Scientist: The target is a putative bacterial pre-16S rRNA nuclease, possibly just one domain of it. The binder is a nanobody, numbered sequentially along its chain rather than by an antibody scheme.

Target: MKRILGIDWGEKKMGVSVSDLLHITASGVGVFYGDKEEKMKKIGELIKKYDVEKIVLGLPISLSGKIENQGKMTLEIKDEIEERFKIKIELIDERFTSKISKDKFSYEKKKGLKIKQKKIEDDVSSAIIILNSYLSRLR

Starting nanobody: DVQLVESGGGVVQPGGSLRLSCVASGYISSDDSMGWYRQAPGKEREKVAHILAYGYEIYADSAKGRFTISRDESKNTVYLQMNSLRPEDTAAYYCRAWITDIAEDYWGQGTLVTVSS

Structure prediction before any mutation:
């Protein structure tokens, strides 16, 4: 009955998605820019706005399974969200979704298409993909 | 349920060392975190050091360079090695486990550390 929030956290920005009340589909909420505190405040606002019960957070892992700097930042962010909001967080392995998005971006750049607009849509799309990956495991 | 038992507190002179231990009973997964908070008299409880998922360690600024957290998975135990102790480290030290699947924390009863000449 409560919604699930999907987050693709980055140093400069985060993409956010939200589930329906039946936990079947994910919809984009937006891309939010700012420092850590500004993004944390936004997360708190979204938890209240959507009556969120759980956050699904993308975890960047190398294909070898190693946690690099981006993954370490994600683990710190998980710890801080849990401490501030006392909310469940599920980590989603991004290995295949990140590769697919990167390959598509590289192809679009070679074609000279609207790379800037496509990249913005991909940031929100990553948050949707992360949340949909979790929702599909519930079925 | 998880139960946590701390040990290793005591009285030590400035510059001394102590090693705290926290033994956990009950299930703690690789996604969960364990670590240490402290509370000095009349002050709020504050984070000291934690081991996060994948073994990633974080430290409060006041602990960096002096304290080291470690885990022995075979004994379900987390340690805090405290070196170069100062009077301001005097506090009750609490072990905490955060169980991410249920969004709950568990706390030990605390072990007292006193740093005084």
């Amino acid at each position: 009955m409560k919604r699930i929030l999907g987050i693709d956290w980055g140093e400069k920005k985060m993409g956010v998605s939200v589930s329906d009340l039946l936990h079947i589909t994910a919809s984009g909420v937006g891309v939010f820019y700012g420092d850590k505190e500004e993004k944390m405040k936004k997360i708190g606002e979204l938890i209240k706005k959507y009556d969120v019960e759980k956050i699904v957070l993308g975890l960047p892992i190398s294909l070898s399974g190693k946690i690099e700097n981006q993954g370490k930042m994600t683990l710190e962010i998980k710890d801080e969200i849990e401490e501030r909001f006392k909310i469940k967080i599920e980590l989603i392995d991004e290995r295949f979704t990140s590769k697919i998005s990167k390959d598509k971006f590289s192809y679009e750049k070679k074609k000279g298409l609207k790379i800037k607009q496509k990249k913005i849509e991909d940031d929100v799309s990553s948050a949707i993909i992360i949340l949909n990956s979790y929702l599909s495991r519930l079925r | 349920d998880v139960q946590l038992v701390e040990s290793g507190g005591g009285v030590v002179q400035p510059g001394g060392s102590l090693r705290l231990s926290c033994v956990a009973s009950g299930y703690i997964s690789s996604d969960d975190s364990m670590g240490w908070y402290r509370q000095a008299p009349g002050k709020e409880r504050e984070k000291v050091a934690h081991i996060l998922a994948y073994g990633y360690e974080i430290y409060a600024d006041s602990a960096k360079g002096r304290f080291t957290i470690s885990r022995d998975e075979s004994k379900n135990t987390v340690y805090l090695q405290m070196n170069s102790l100062r009077p301001e480290d005097t506090a009750a030290y609490y072990c905490r486990a955060w169980i991410t699947d249920i969004a709950e924390d568990y706390w030990g009863q605390g072990t007292l550390v006193t740093v005084s000449s």

Where does it sit?

Colleague: Along the target's helical stretch from Lys72 to Glu83 and the neighbouring strands and loops. All structures and outcomes here are predictions, untested by experiment.

Scientist: With phenylalanine in place of Tyr56, in CDR2, does the nanobody retain less affinity?

Colleague: Yes, it is predicted to retain less. Tyrosine rests against the target's Lys72, Leu75 and Glu76 and hydrogen-bonds to Glu76. Phenylalanine lacks the hydroxyl, but the variant has no reliable pose, so the cause is uncertain.

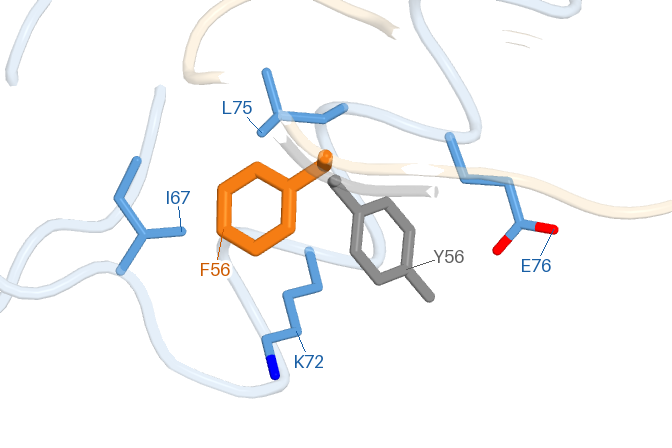
Phenylalanine in place of Tyr56 near Lys72, Leu75 and Glu76, with the old side chain gray, the new one orange and target residues blue. These views use one predicted model apiece and draw its polar contacts as dashes; the discussion ignores those that don't recur across predictions.

Scientist: Is alanine in place of Tyr54, also in CDR2, worth it?

Colleague: Probably not; binding is predicted to fall sharply. The ring covers a hydrophobic patch of the target's Leu59, Ile67 and Leu75. A methyl group presumably cannot, and no convincing complex emerges.

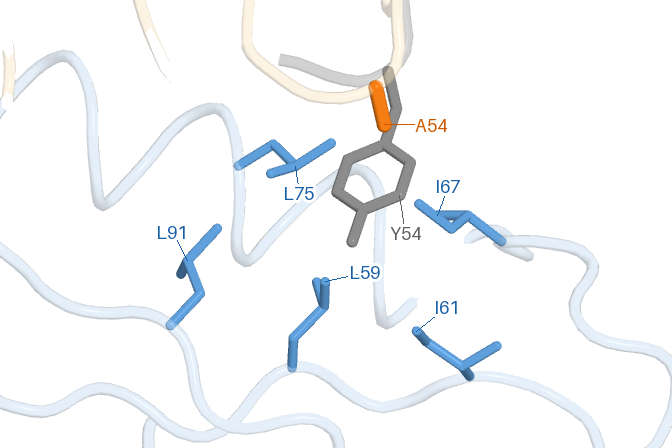
Alanine in place of Tyr54, with the target's Leu59, Ile67 and Leu75.

Scientist: Does glutamine in place of Tyr56 make it a weaker binder?

Colleague: Yes, much weaker in the model, with no dependable pose. Glutamine can hydrogen-bond, but may offer too little nonpolar surface for the target's Leu75 and the carbon chain of Lys72.

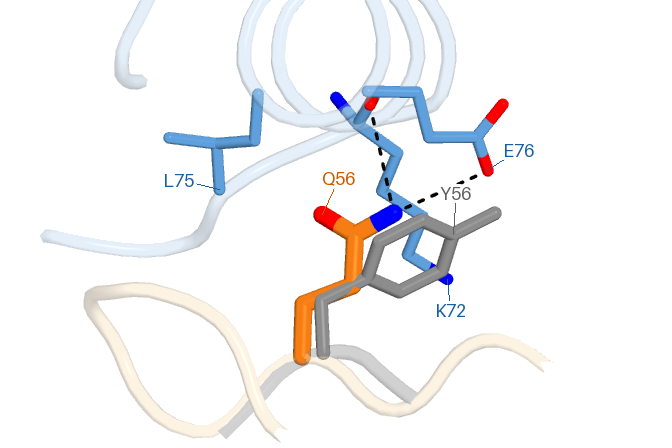
Glutamine in place of Tyr56, with the target's Lys72, Leu75 and Glu76.

Scientist: True or false: tryptophan in place of Tyr54 boosts affinity.

Colleague: False; predicted affinity drops steeply, and the nanobody cannot be placed with confidence. The rigid double ring may be too broad for the patch tyrosine occupies.

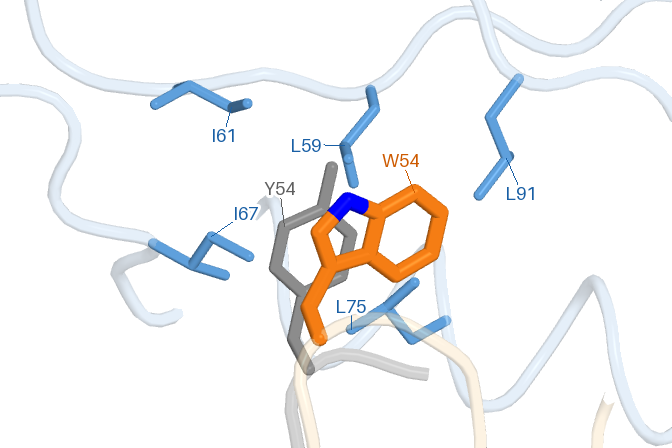
Tryptophan in place of Tyr54, with the target's Leu59, Ile67 and Leu75.

Scientist: Weaker or stronger with arginine in place of Tyr54?

Colleague: Stronger, by prediction, so this becomes the running best. Arginine meets the same three hydrophobic target residues, and the binder's Leu52 gains contact with the target's Glu76. Its flexible carbon chain may cover the patch while its charged tip stays near water.

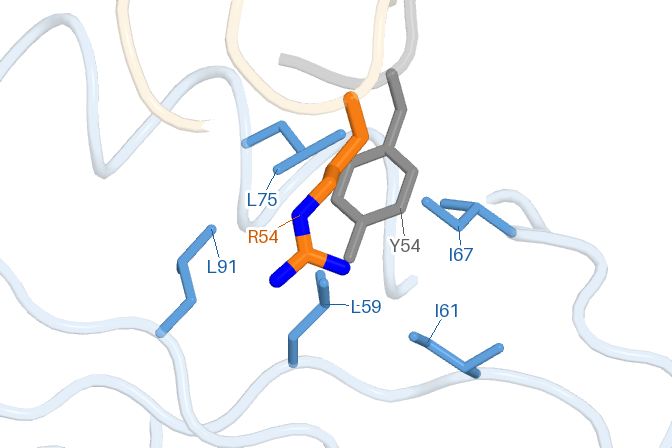
Arginine in place of Tyr54, with the target's Leu59, Ile67 and Leu75.

Scientist: Is affinity lower with alanine in place of Asp101, in CDR3?

Colleague: No, it is predicted to stay about level, so the running best stands. Aspartate lies near the target's Glu90, another negative charge, whereas alanine just grazes Lys88. Removing the apparent repulsion is not enough by itself.

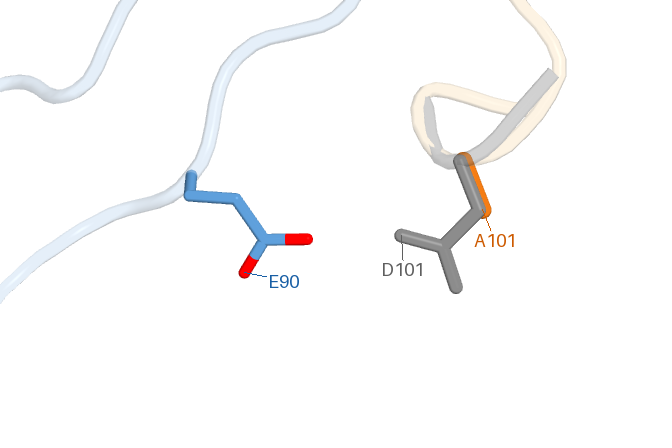
Alanine in place of Asp101, with the target's Glu90.

Scientist: Would phenylalanine in place of Ala103, in CDR3, be worthwhile?

Colleague: Probably not; a large loss of binding is predicted. Alanine nestles against the target's Ile87 and Lys88, where a ring may have no room. The variant yields no trustworthy pose to confirm that.

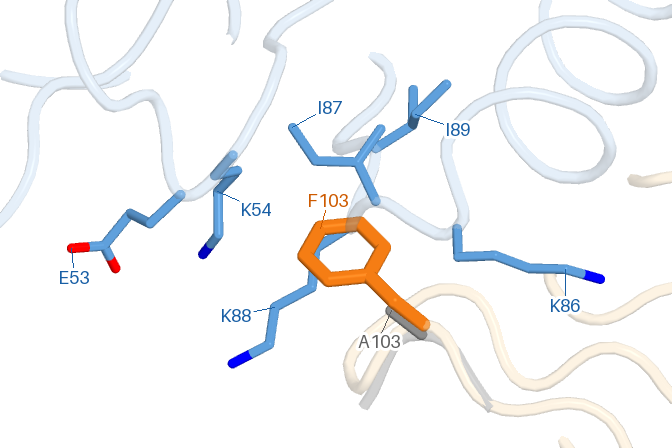
Phenylalanine in place of Ala103, laid onto the earlier design's pose, with the target's Lys86, Ile87 and Lys88.

Scientist: Does serine in place of Asp101 weaken binding?

Colleague: No, it is predicted to strengthen it greatly, and we carry it forward. Like alanine, serine removes the charge near the target's Glu90 and only brushes Lys88, so the contacts don't explain the difference. Its hydroxyl might suit an exposed loop position better.

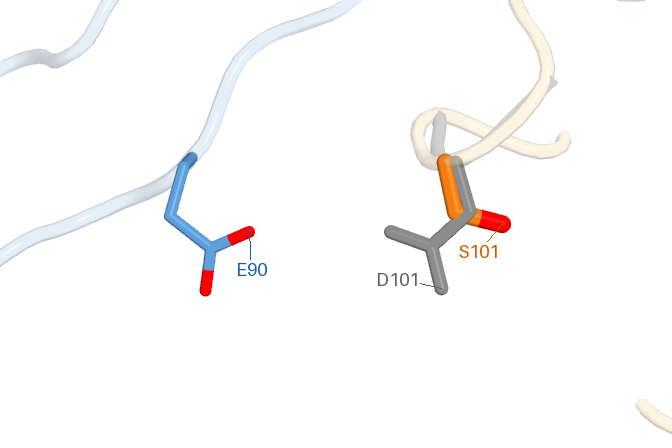
Serine in place of Asp101, with the target's Glu90.

Scientist: True or false: histidine in place of Asp31, in CDR1, raises affinity.

Colleague: False; computed affinity falls a long way, leaving no credible pose. Asp31 hydrogen-bonds to the target's Lys78 through its backbone, which histidine shares, so the ring may disturb the loop's shape or fit.

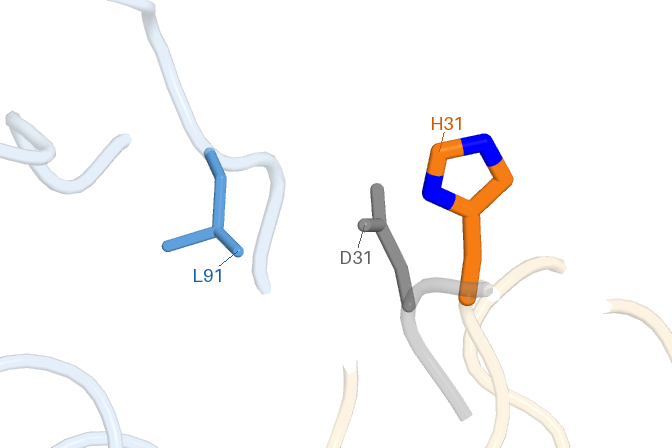
Histidine in place of Asp31, laid onto the earlier design's pose, with the target's Leu91.

Scientist: And proline in place of Arg54: weaker or stronger?

Colleague: Far weaker, the model suggests, and it finds no settled arrangement. Proline lacks arginine's reach across the target's hydrophobic patch and constrains the backbone, possibly distorting CDR2.

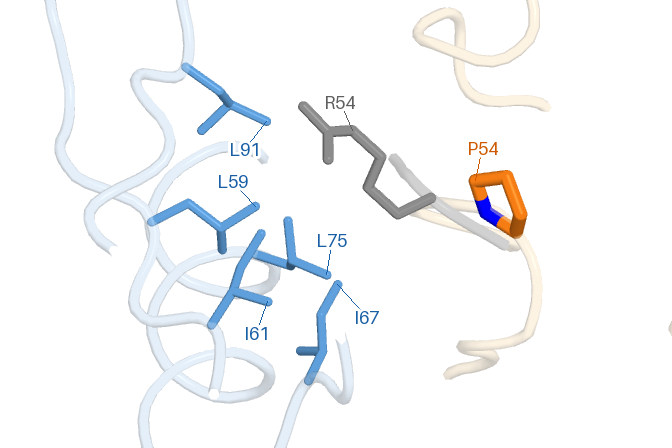
Proline in place of Arg54, laid onto the earlier design's pose, with the target's Leu59, Ile67 and Leu75.

Scientist: Does methionine in place of Ile102, in CDR3, cost any affinity?

Colleague: No, predicted affinity is about the same, and isoleucine stays. Both side chains merely skim the target's Lys88, so there is probably little to gain or lose.

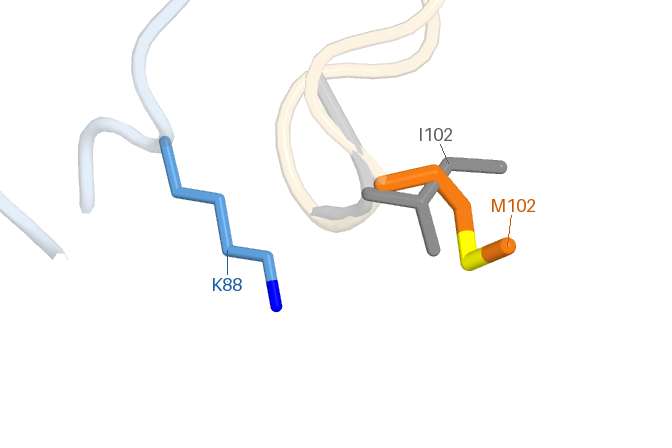
Methionine in place of Ile102, with the target's Lys88.

Scientist: Is it worth putting tyrosine back in place of Arg54?

Colleague: Probably not; binding is expected to fall. Tyrosine covers the same target residues, but the backbone hydrogen bond from the binder's Asp31 to the target's Lys78 disappears. The ring may seat the nanobody a little differently.

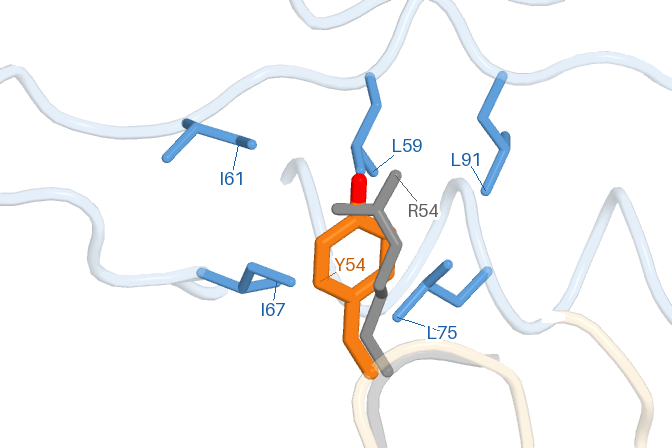
Tyrosine in place of Arg54, with the target's Leu59, Ile67 and Leu75.

Scientist: Is it a weaker binder with leucine in place of Arg54?

Colleague: Yes, weaker as modelled. Leucine keeps contact with the target's Ile67 but loses Leu59 and Leu75. Its chemistry matches the patch, yet it seems too short to span it.

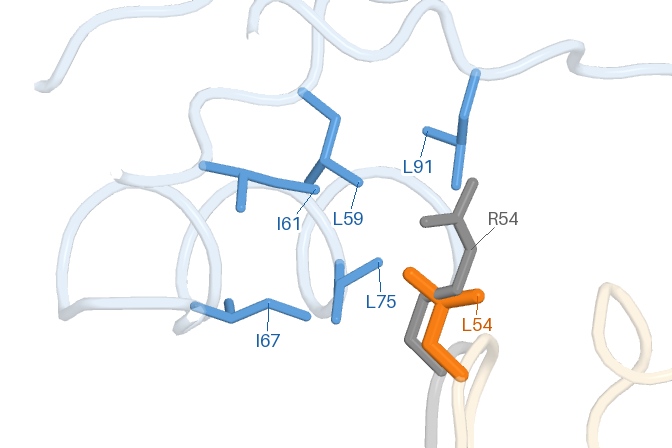
Leucine in place of Arg54, with the target's Leu59, Ile67 and Leu75.

Scientist: True or false: serine in place of Thr100, in CDR3, improves affinity.

Colleague: True; predicted affinity rises, giving a new running best. Both residues hydrogen-bond to the target's Lys78, Glu82 and the backbone of Ile89, but serine gives up threonine's packing against Lys78. Without the methyl, the hydroxyl may settle more easily among those partners.

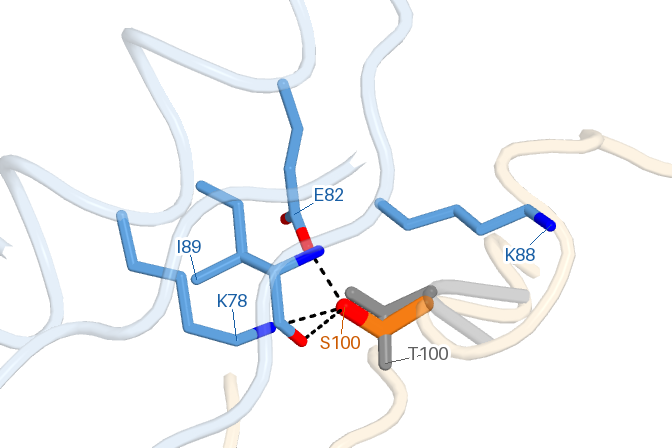
Serine in place of Thr100, with the target's Lys78, Glu82 and Ile89.

Scientist: Weaker or stronger with leucine in place of Tyr56?

Colleague: Neither; the prediction is about even, so tyrosine remains. Leucine still lies against the target's Lys72 and Leu75 but loses Glu76, hydrogen bond included. That bond therefore looks dispensable here. Phenylalanine's loss remains unexplained, though that mutation sits in an earlier design.

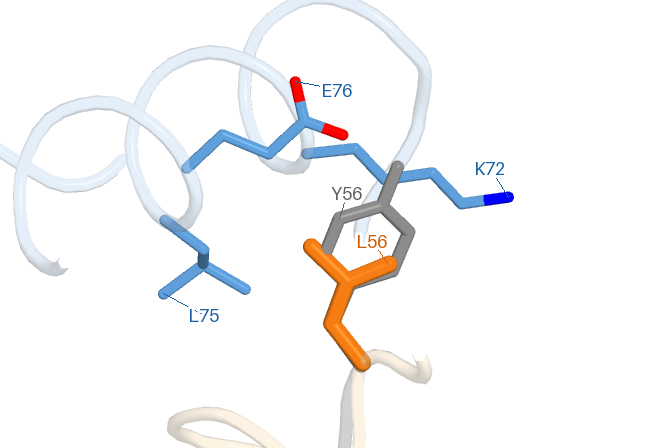
Leucine in place of Tyr56, with the target's Lys72, Leu75 and Glu76.

Scientist: Does the variant with valine in place of Ile102 hold less affinity?

Colleague: No, about the same is predicted, and the running best is unchanged. Valine also makes only glancing contact with the target's Lys88, consistent with a peripheral position.

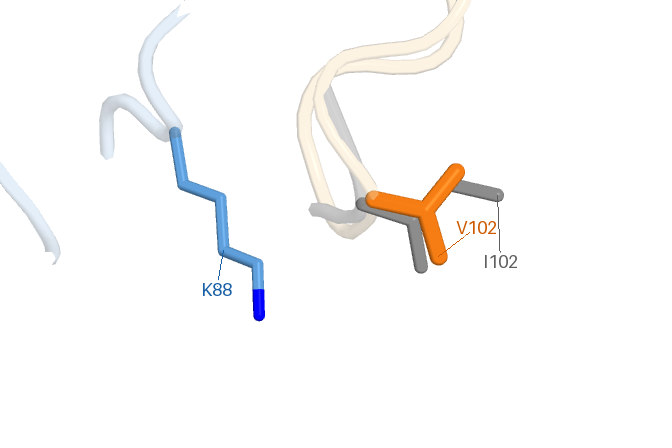
Valine in place of Ile102, with the target's Lys88.

Scientist: How about isoleucine in place of Arg54? Worth it?

Colleague: Probably not; predicted binding drops heavily, without a reliable pose. Isoleucine is shorter than arginine and branches next to the backbone, so it may both miss much of the target's patch and strain the loop.

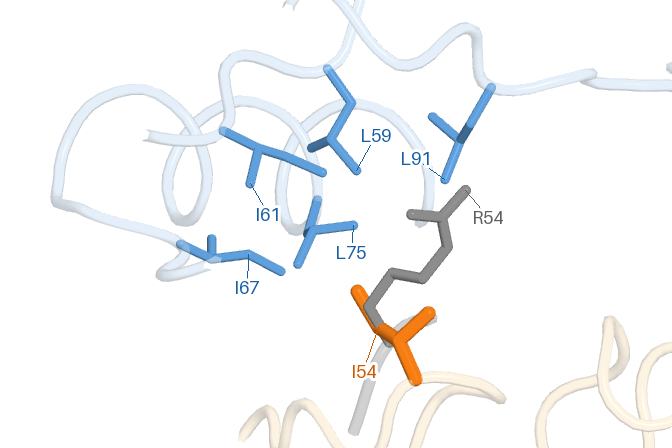
Isoleucine in place of Arg54, with the target's Leu59, Ile67 and Leu75.

Scientist: Which design is best overall?

Colleague: The one with arginine in place of Tyr54, serine in place of Thr100 and serine in place of Asp101. Its interface is confidently modelled, and it is predicted to bind far better than the start.

Final nanobody: DVQLVESGGGVVQPGGSLRLSCVASGYISSDDSMGWYRQAPGKEREKVAHILARGYEIYADSAKGRFTISRDESKNTVYLQMNSLRPEDTAAYYCRAWISSIAEDYWGQGTLVTVSS

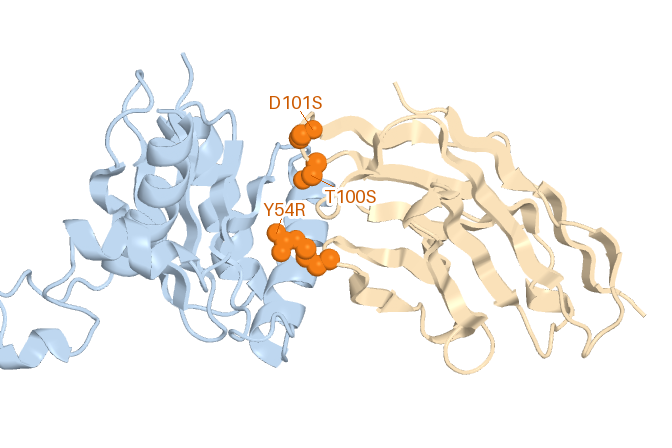
The whole final complex, with the target pale blue, the binder pale orange and side chains that differ from the start as orange spheres.

Scientist: So what does this target want from a binder?

Colleague: In CDR2, the predictions favor a long, flexible side chain at 54, with arginine the best of those tried across the target's Leu59, Ile67 and Leu75. At 56 they favor tyrosine or leucine against the target's Lys72 and Leu75.

In CDR3, they favor small residues: serine at 100 for its hydrogen bonds, serine at 101, and alanine at 103 against the target's Ile87 and Lys88. Position 102 tolerates methionine or valine.

The binder's Trp98 also meets the target's Glu82 and Lys86, and its framework Lys47 forms salt bridges with the target's Asp79 and Glu83, though no variant tests either.

The predictions argue against short side chains or rings at 54, glutamine or phenylalanine at 56, histidine at 31 and phenylalanine at 103.